The target is a bacterial OmpA family protein, possibly a single domain of it: MAIKVQGYPGSRVVIDGHTDSVGSKEYNQELSVNRAKAVRDYFLTIENLINFQIEIHGYGESQPIAPNETEEGREKNRRVEIIIVP

The starting binder is a nanobody: QVQLQESGGGLVQAGGSLRLSCAASGSTSSIDWMGWYRQAPGKEREFVAGITRDGSTNYADSVKGRFTISRDNAKNTVYLQMNSLKPEDTAVYYCAVLLLEEPISPNRIRTYIGYWGQGTQVTVSS

Residues are numbered sequentially along each chain, without an antibody numbering scheme. The site consists mainly of a target helix, running from Glu30 to Ile46, and a strand from Arg79 to Ile84. The nanobody lays framework residues and its CDR1 and CDR2 loops against the helix, while CDR3 reaches both helix and strand.

All structures and binding changes here come from a prediction model, and none is measured. Each variant is built on the best design so far, called the template, and compared with it.

## Positions 50, 56 and 112

The binder mutations are Gly50 to His, Ser56 to Tyr and Tyr112 to Arg. Gly50 and Ser56 graze target Thr45, while Tyr112 rests on target Val39, Tyr42 and Ile82 and shares a backbone hydrogen bond with Val80. Can you tell me if this set compromises predicted binding?

Yes, predicted binding is compromised, and the model finds no reliable pose. Crowding near Thr45 or placing a charge on a hydrophobic patch could each be responsible.

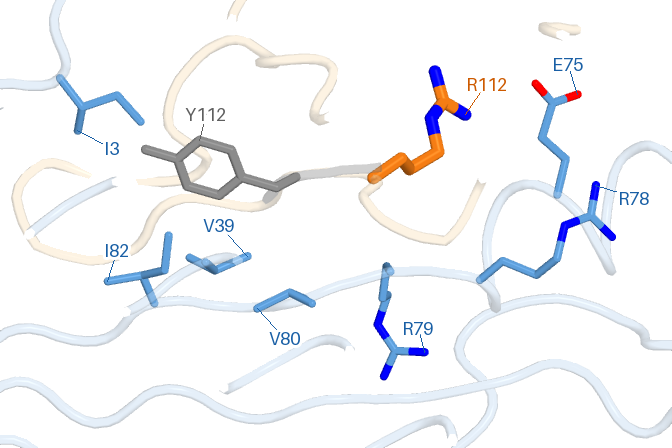
Tyr112 to Arg near target Val39, Val80 and Ile82, with the old side chain gray, the new one orange and target residues blue. Dashes in these pictures mark polar contacts in a single prediction; the text counts only contacts that most of the models share.

## Positions 100, 112 and 113

This variant changes Leu100 to Glu, Tyr112 to Asn and Ile113 to Leu. Leu100 lies against target Ile3, Tyr112 covers the hydrophobic patch, and Ile113 brushes target Glu75 and Arg78. Do the mutations favor binding or disfavor it?

Neither, the prediction suggests. The pose shifts, Glu100 has no steady partner and Asn112 leaves the patch. Leu113 now meets target Arg35 and Ala38, and binder residues 107 to 109 make new contacts with the strand, which may offset the losses.

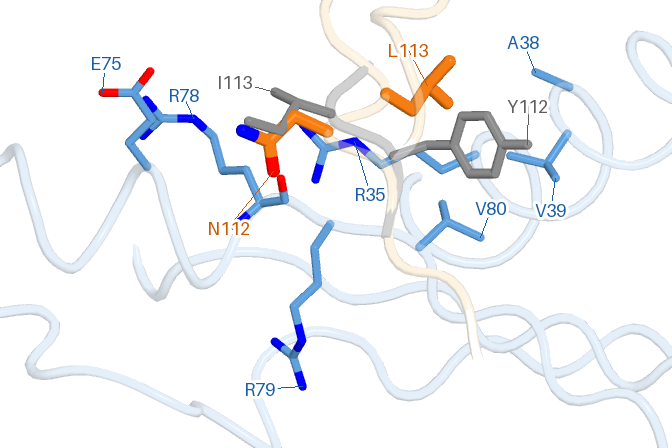
Tyr112 to Asn and Ile113 to Leu near target Arg35, Ala38, Val39 and Arg78.

## Position 58

Binder Asn58, in CDR2, sits against target Leu44 and Thr45. Is the interaction likely to be reinforced by Asn58 to Trp?

No, it is predicted to be undermined, and no dependable pose emerges. This template may not accommodate the large ring, though there are no contacts to show why.

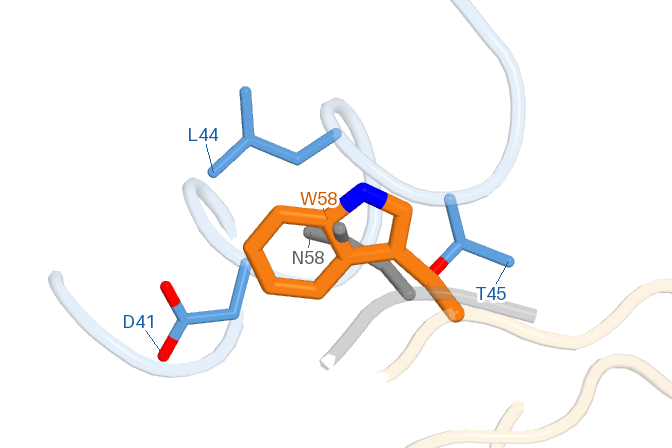
Asn58 to Trp beside target Asp41, Leu44 and Thr45.

## Position 113

Binder Ile113 only skims target Glu75 and Arg78. Is it correct to say that Ile113 to Val outperforms the template?

No, predicted performance is on par. Valine still skims Arg78, and binder Pro103 replaces Leu100 against target Ile3. Trimming a carbon from such a loosely engaged side chain probably removes little.

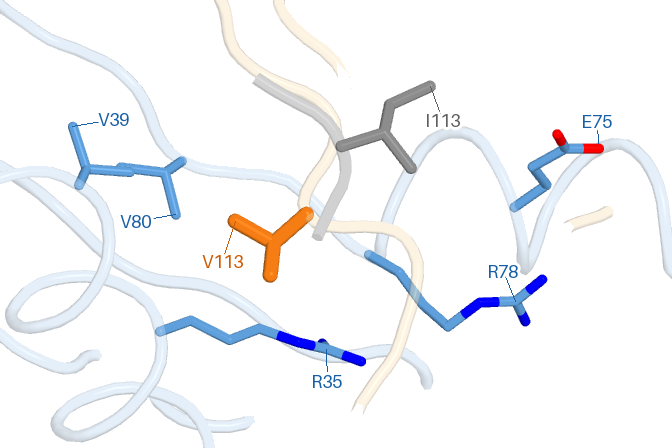
Ile113 to Val near target Glu75 and Arg78.

## Position 32

Binder Asp32, in CDR1, makes glancing contact with target Met1 and Tyr42. Does the Asp32 to Gly variant bind more tightly or more loosely than the template?

Neither; it is predicted to bind about as well. Glycine has no lasting contact, and binder Leu100 moves from target Ile3 to Tyr42. The aspartate seems to contribute little.

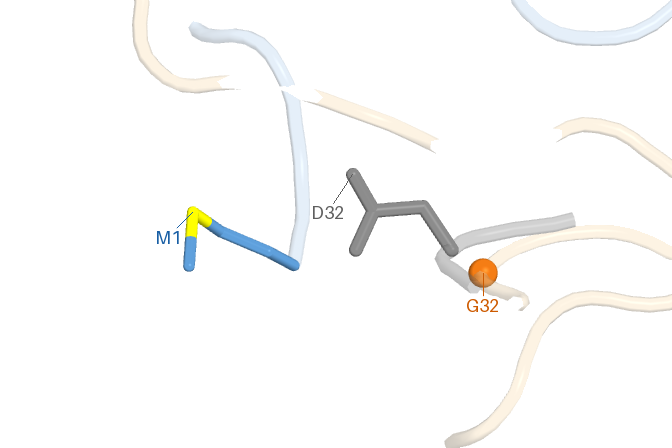
Asp32 to Gly near target Met1.

## Position 53

Binder Arg53 just reaches target Met1. Does Arg53 to Lys cost us anything in binding?

There is no predicted cost. Lysine keeps the positive charge but finds no steady partner, while binder Tyr112 adds contact with target Phe43. A conservative swap at the rim probably disturbs little.

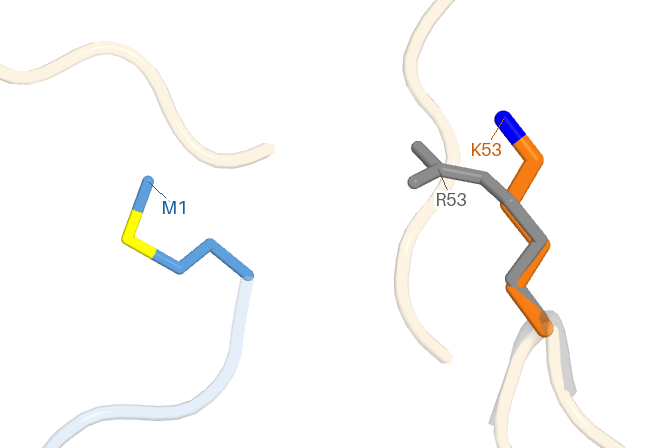
Arg53 to Lys near target Met1.

## Positions 57, 98 and 110

The mutations are Thr57 to Ser, Leu98 to Gly and Arg110 to Glu. Thr57 grazes target Thr45, and Leu98 nestles against target Ala38, Val39 and Tyr42. Arg110 touches target Ile3 and forms a backbone hydrogen bond with Ile82. Can you tell me if these changes compromise binding?

Yes, binding is predicted to weaken, with no trustworthy pose. Stripping away the hydrophobic side chain of Leu98 is a plausible cause, but the charge reversal and the serine cannot be ruled out.

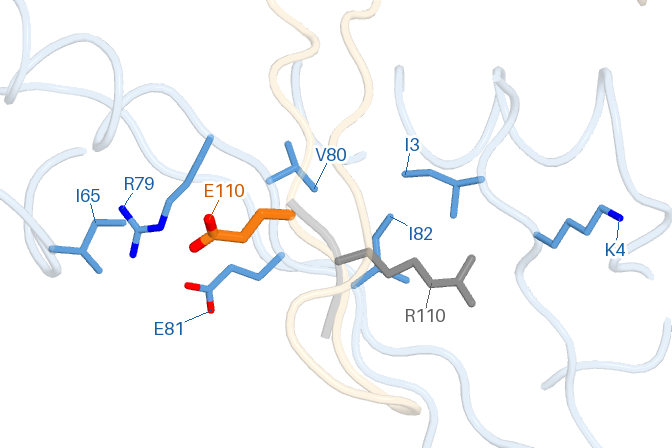
Arg110 to Glu near target Ile3, Lys4, Glu81 and Ile82.

## Position 110

Here Arg110 to Asn comes alone, at the binder residue that meets target Ile3 and the backbone of Ile82. Does it favor binding or disfavor it?

Neither, in the model. Asparagine still touches Ile3, although binder Leu100 no longer does, and the backbone bond to Ile82 passes to binder Ile109. The loop apparently can hold the strand without the arginine.

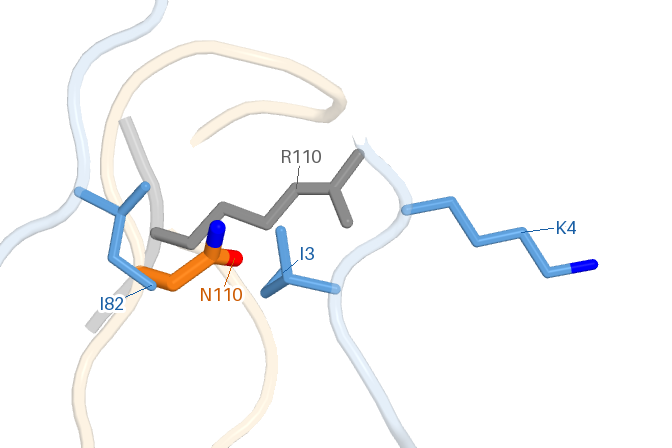
Arg110 to Asn beside target Ile3, Lys4 and Ile82.

## Position 114

Binder Gly114, in CDR3, lies just within reach of target Arg35. Is the interaction likely to be reinforced by Gly114 to Asp?

Yes, it is predicted to be reinforced, and this variant becomes the template. Asp114 also makes only light contact with Arg35, so the contacts alone do not explain the gain. A short acidic side chain near the arginine may supply electrostatic attraction.

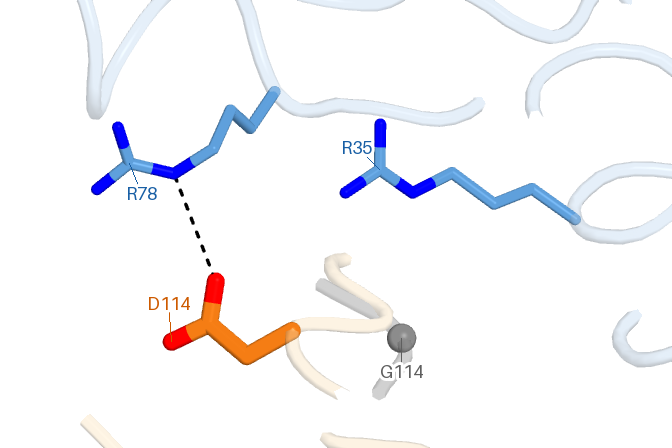
Gly114 to Asp near target Arg35 and Arg78, with the old binder laid onto the new pose.

## Position 109

Binder Ile109 brushes target Glu81 and Ile82. Is it correct to say that Ile109 to Val outperforms the new template?

No, the two are predicted to be on par, so isoleucine stays. Valine settles against target Ile3 and Ile82 and makes a backbone hydrogen bond with Ile82. Both side chains are beta-branched and suit an extended chain, which may make them interchangeable here.

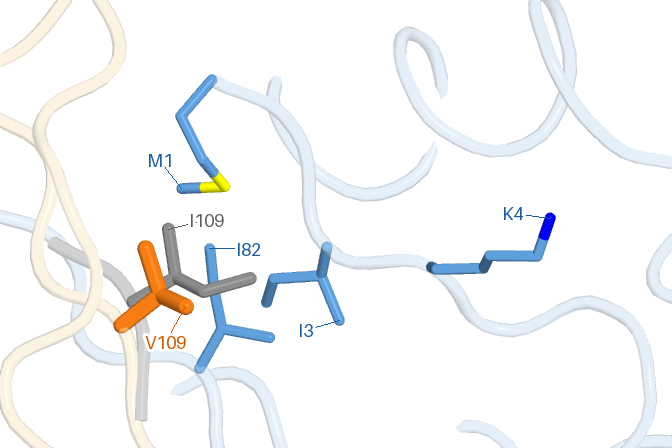
Ile109 to Val beside target Ile3 and Ile82.

## Position 112

In the current template, binder Tyr112 only skims target Arg78 and Arg79. Does the Tyr112 to Phe variant bind more tightly or more loosely?

More tightly, by prediction, and it becomes the template. Phe112 sits among target Ile3, Val39, Tyr42 and Ile82, and binder Ile109 gains contact with target Ile84. Tyrosine occupies much the same patch in the starting design, but a ring without the polar hydroxyl is probably easier to bury there.

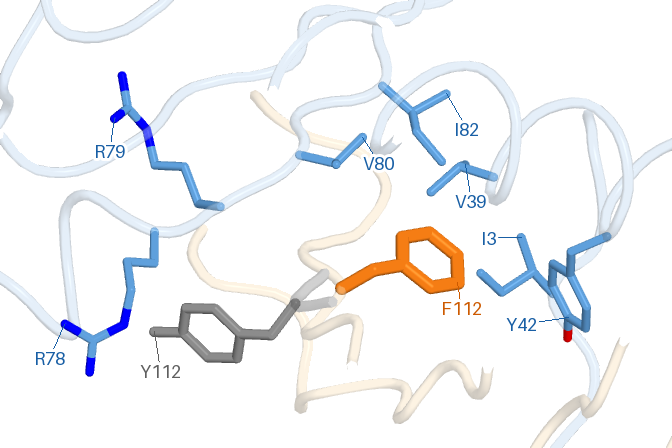
Tyr112 to Phe among target Ile3, Val39, Tyr42 and Ile82.

## Position 33

Binder Trp33 spans target Asp41, Tyr42 and Thr45 and hydrogen bonds to Thr45. Does Trp33 to Asp cost us anything?

Yes, the predicted loss is large. Asp33 touches and hydrogen bonds to Tyr42, but the pose shifts and binder Tyr37 loses its hold on target Asp41. A small carboxylate probably cannot replace the broad ring, and it may be repelled by Asp41.

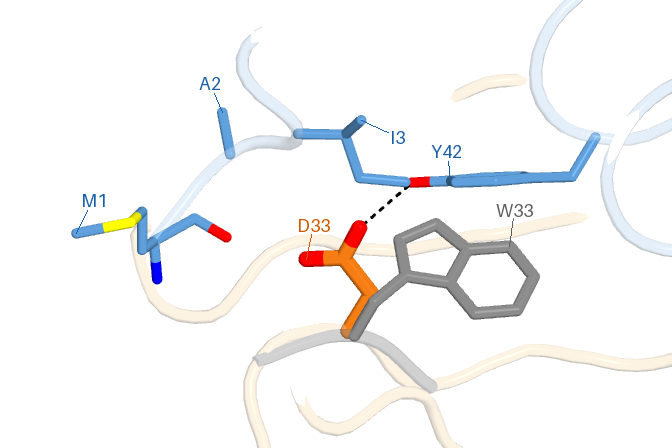
Trp33 to Asp near target Ile3 and Tyr42, with the old binder laid onto the new pose.

## Position 58 on the current template

Asn58 to Trp now enters a template carrying Phe112 and Asp114, in which Asn58 rests on target Thr45. Can you tell me if it compromises binding?

It does not; it strengthens predicted binding and is carried forward. Trp58 covers target Leu44, Thr45 and Ile50, a largely hydrophobic surface suited to its ring, although binder Ile109 loses contacts with the strand. Since the same mutation fares worse on the starting design, the CDR3 changes may be what supports a pose with room for it.

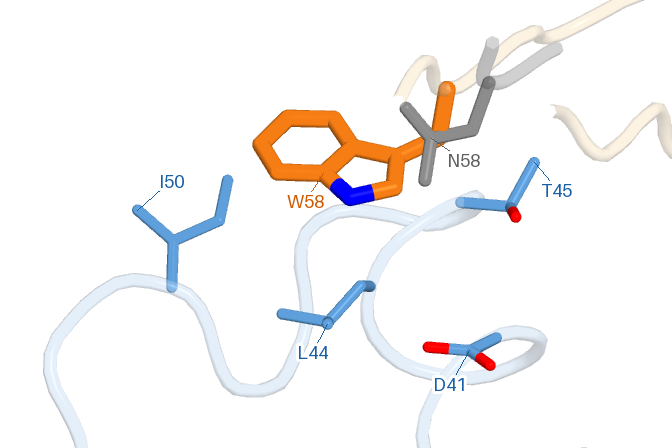
Asn58 to Trp against target Leu44, Thr45 and Ile50.

## Positions 101, 110 and 113

This variant combines Glu101 to Leu, Arg110 to Gly and Ile113 to Tyr. In the template, Glu101 and Ile113 have no steady target partner, and Arg110 grazes target Glu75 and Arg78. Do the mutations favor binding or disfavor it?

They favor it in the prediction, and all three enter the template. The pose shifts, and Tyr113 hydrogen bonds to Glu75, while Leu101 and Gly110 make no lasting contact. Binder Phe112 trades target Tyr42 and Phe43 for Arg35 and Val80. The new hydrogen bond may help, but this variant cannot separate it from changes in loop shape.

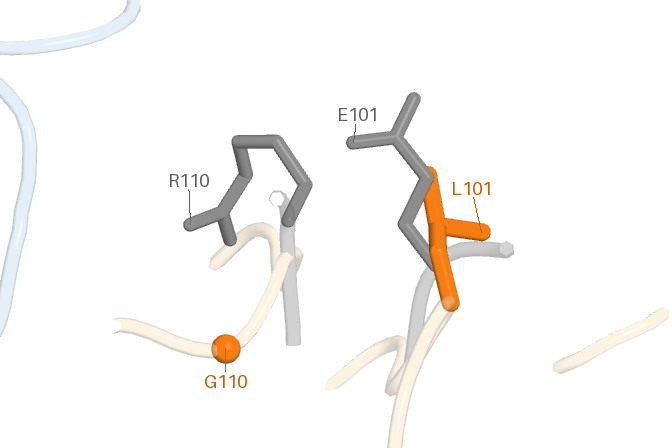
Arg110 to Gly and Glu101 to Leu, with the old binder laid onto the new pose and no target residue close enough to draw.

## Position 113 on the current template

Binder Tyr113 hydrogen bonds to target Glu75. Is the interaction likely to be reinforced by Tyr113 to Met?

No, it is predicted to be severely undermined. Methionine merely brushes Glu75 and Arg78, binder Trp58 loses target Ile50, and Phe112 slips from Arg35 back to Tyr42. Methionine has no hydroxyl to donate a hydrogen bond, which suggests that the tyrosine anchors this particular pose.

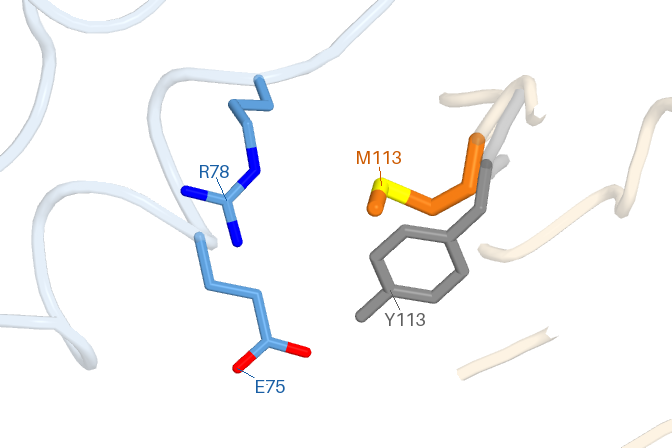
Tyr113 to Met near target Glu75 and Arg78.

## Position 50

Binder Gly50 lies close to target Thr45, with only faint contact. Is it correct to say that Gly50 to Arg outperforms the template?

No, it is predicted to underperform badly, and the model cannot place it with confidence. There is probably too little room against the helix for a large side chain, which would also fit the earlier variant containing His50.

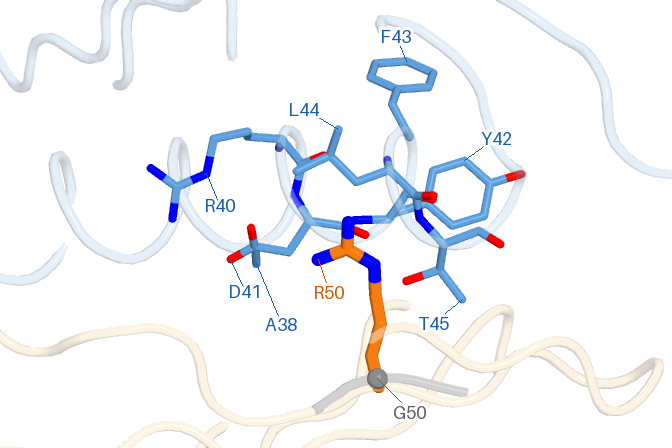
Gly50 to Arg near target Asp41, Tyr42 and Thr45, with the variant laid onto the earlier design's pose.

## Position 114 on the current template

Binder Asp114 now presses against target Arg35 and forms a salt bridge with it. Does the Asp114 to Glu variant bind more tightly or more loosely?

Far more loosely, by prediction, with no reliable pose. The charge is unchanged, so length is the likely issue: an extra methylene may misplace the carboxylate or crowd the helix.

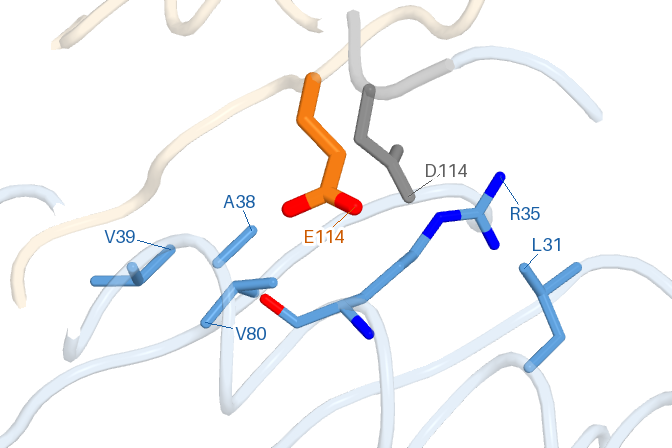
Asp114 to Glu near target Leu31, Arg35 and Ala38.

## Position 51

Binder Ile51 makes slight contact with target Thr45. Does Ile51 to Val cost us anything?

No, predicted binding holds, and the template is unchanged. Valine keeps the same slight contact, so the missing carbon probably plays little part in the interface.

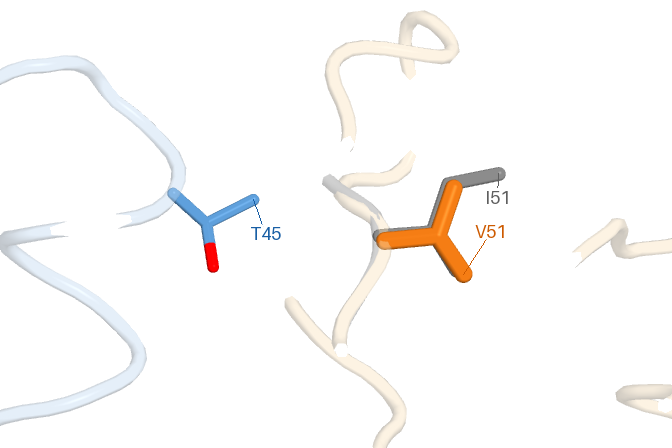
Ile51 to Val near target Thr45.

## Positions 58, 112 and 114

The mutations Trp58 to Asn, Phe112 to Tyr and Asp114 to Gly restore starting residues. Trp58 covers target Leu44, Thr45 and Ile50, Phe112 meets target Arg35, Val39 and Val80, and Asp114 pairs with Arg35. Can you tell me if reverting them compromises binding?

Yes, predicted binding is heavily compromised. The pose shifts, Asn58 keeps only Thr45, and Gly114 offers a backbone hydrogen bond in place of the salt bridge. Tyr112 returns to its original patch, and binder Tyr113 loses Glu75. The reverted residues seem to support the pose as a group, though their shares cannot be separated here.

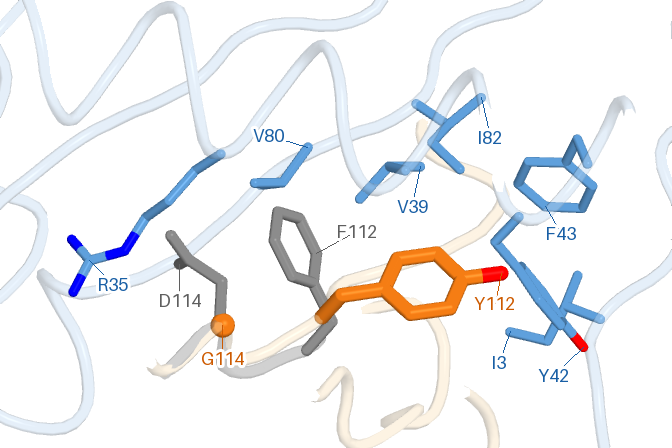
Phe112 to Tyr and Asp114 to Gly near target Arg35, Val39, Tyr42 and Val80, with the old binder laid onto the new pose.

## What the target favors

The best design carries Asn58 to Trp, Glu101 to Leu, Arg110 to Gly, Tyr112 to Phe, Ile113 to Tyr and Gly114 to Asp. It is predicted to bind far better than the start, with a confidently modelled interface.

Its sequence is: QVQLQESGGGLVQAGGSLRLSCAASGSTSSIDWMGWYRQAPGKEREFVAGITRDGSTWYADSVKGRFTISRDNAKNTVYLQMNSLKPEDTAVYYCAVLLLLEPISPNRIGTFYDYWGQGTQVTVSS

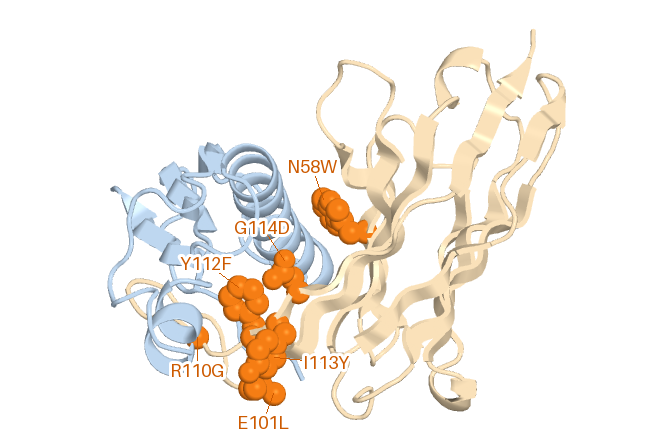
The whole final complex, with the target pale blue, the binder pale orange and side chains that differ from the start as orange spheres.

Along the target helix, the predictions favor broad aromatic side chains: binder Trp33 over target Asp41, Tyr42 and Thr45, and, once CDR3 supports it, Trp58 over Leu44, Thr45 and Ile50. The design also retains binder Leu98 against target Ala38 and Tyr42, the hydrogen bond from Tyr37 to target Asp41, and the salt bridge from Glu44 to target Lys37, although none of these is tested alone.

In CDR3, they favor phenylalanine at 112 against target Val39 and Val80, tyrosine at 113 to hydrogen bond with target Glu75, and the short acid aspartate at 114 to pair with target Arg35. Binder positions 32, 51, 53, 109 and 110 tolerate the single changes tried.

The predictions disfavor a large side chain at binder position 50, a small acid at 33, methionine in place of Tyr113 and a longer acid at 114. They also favor judging each mutation on the template that will carry it, since Trp58 lowers predicted binding in one setting and raises it in another.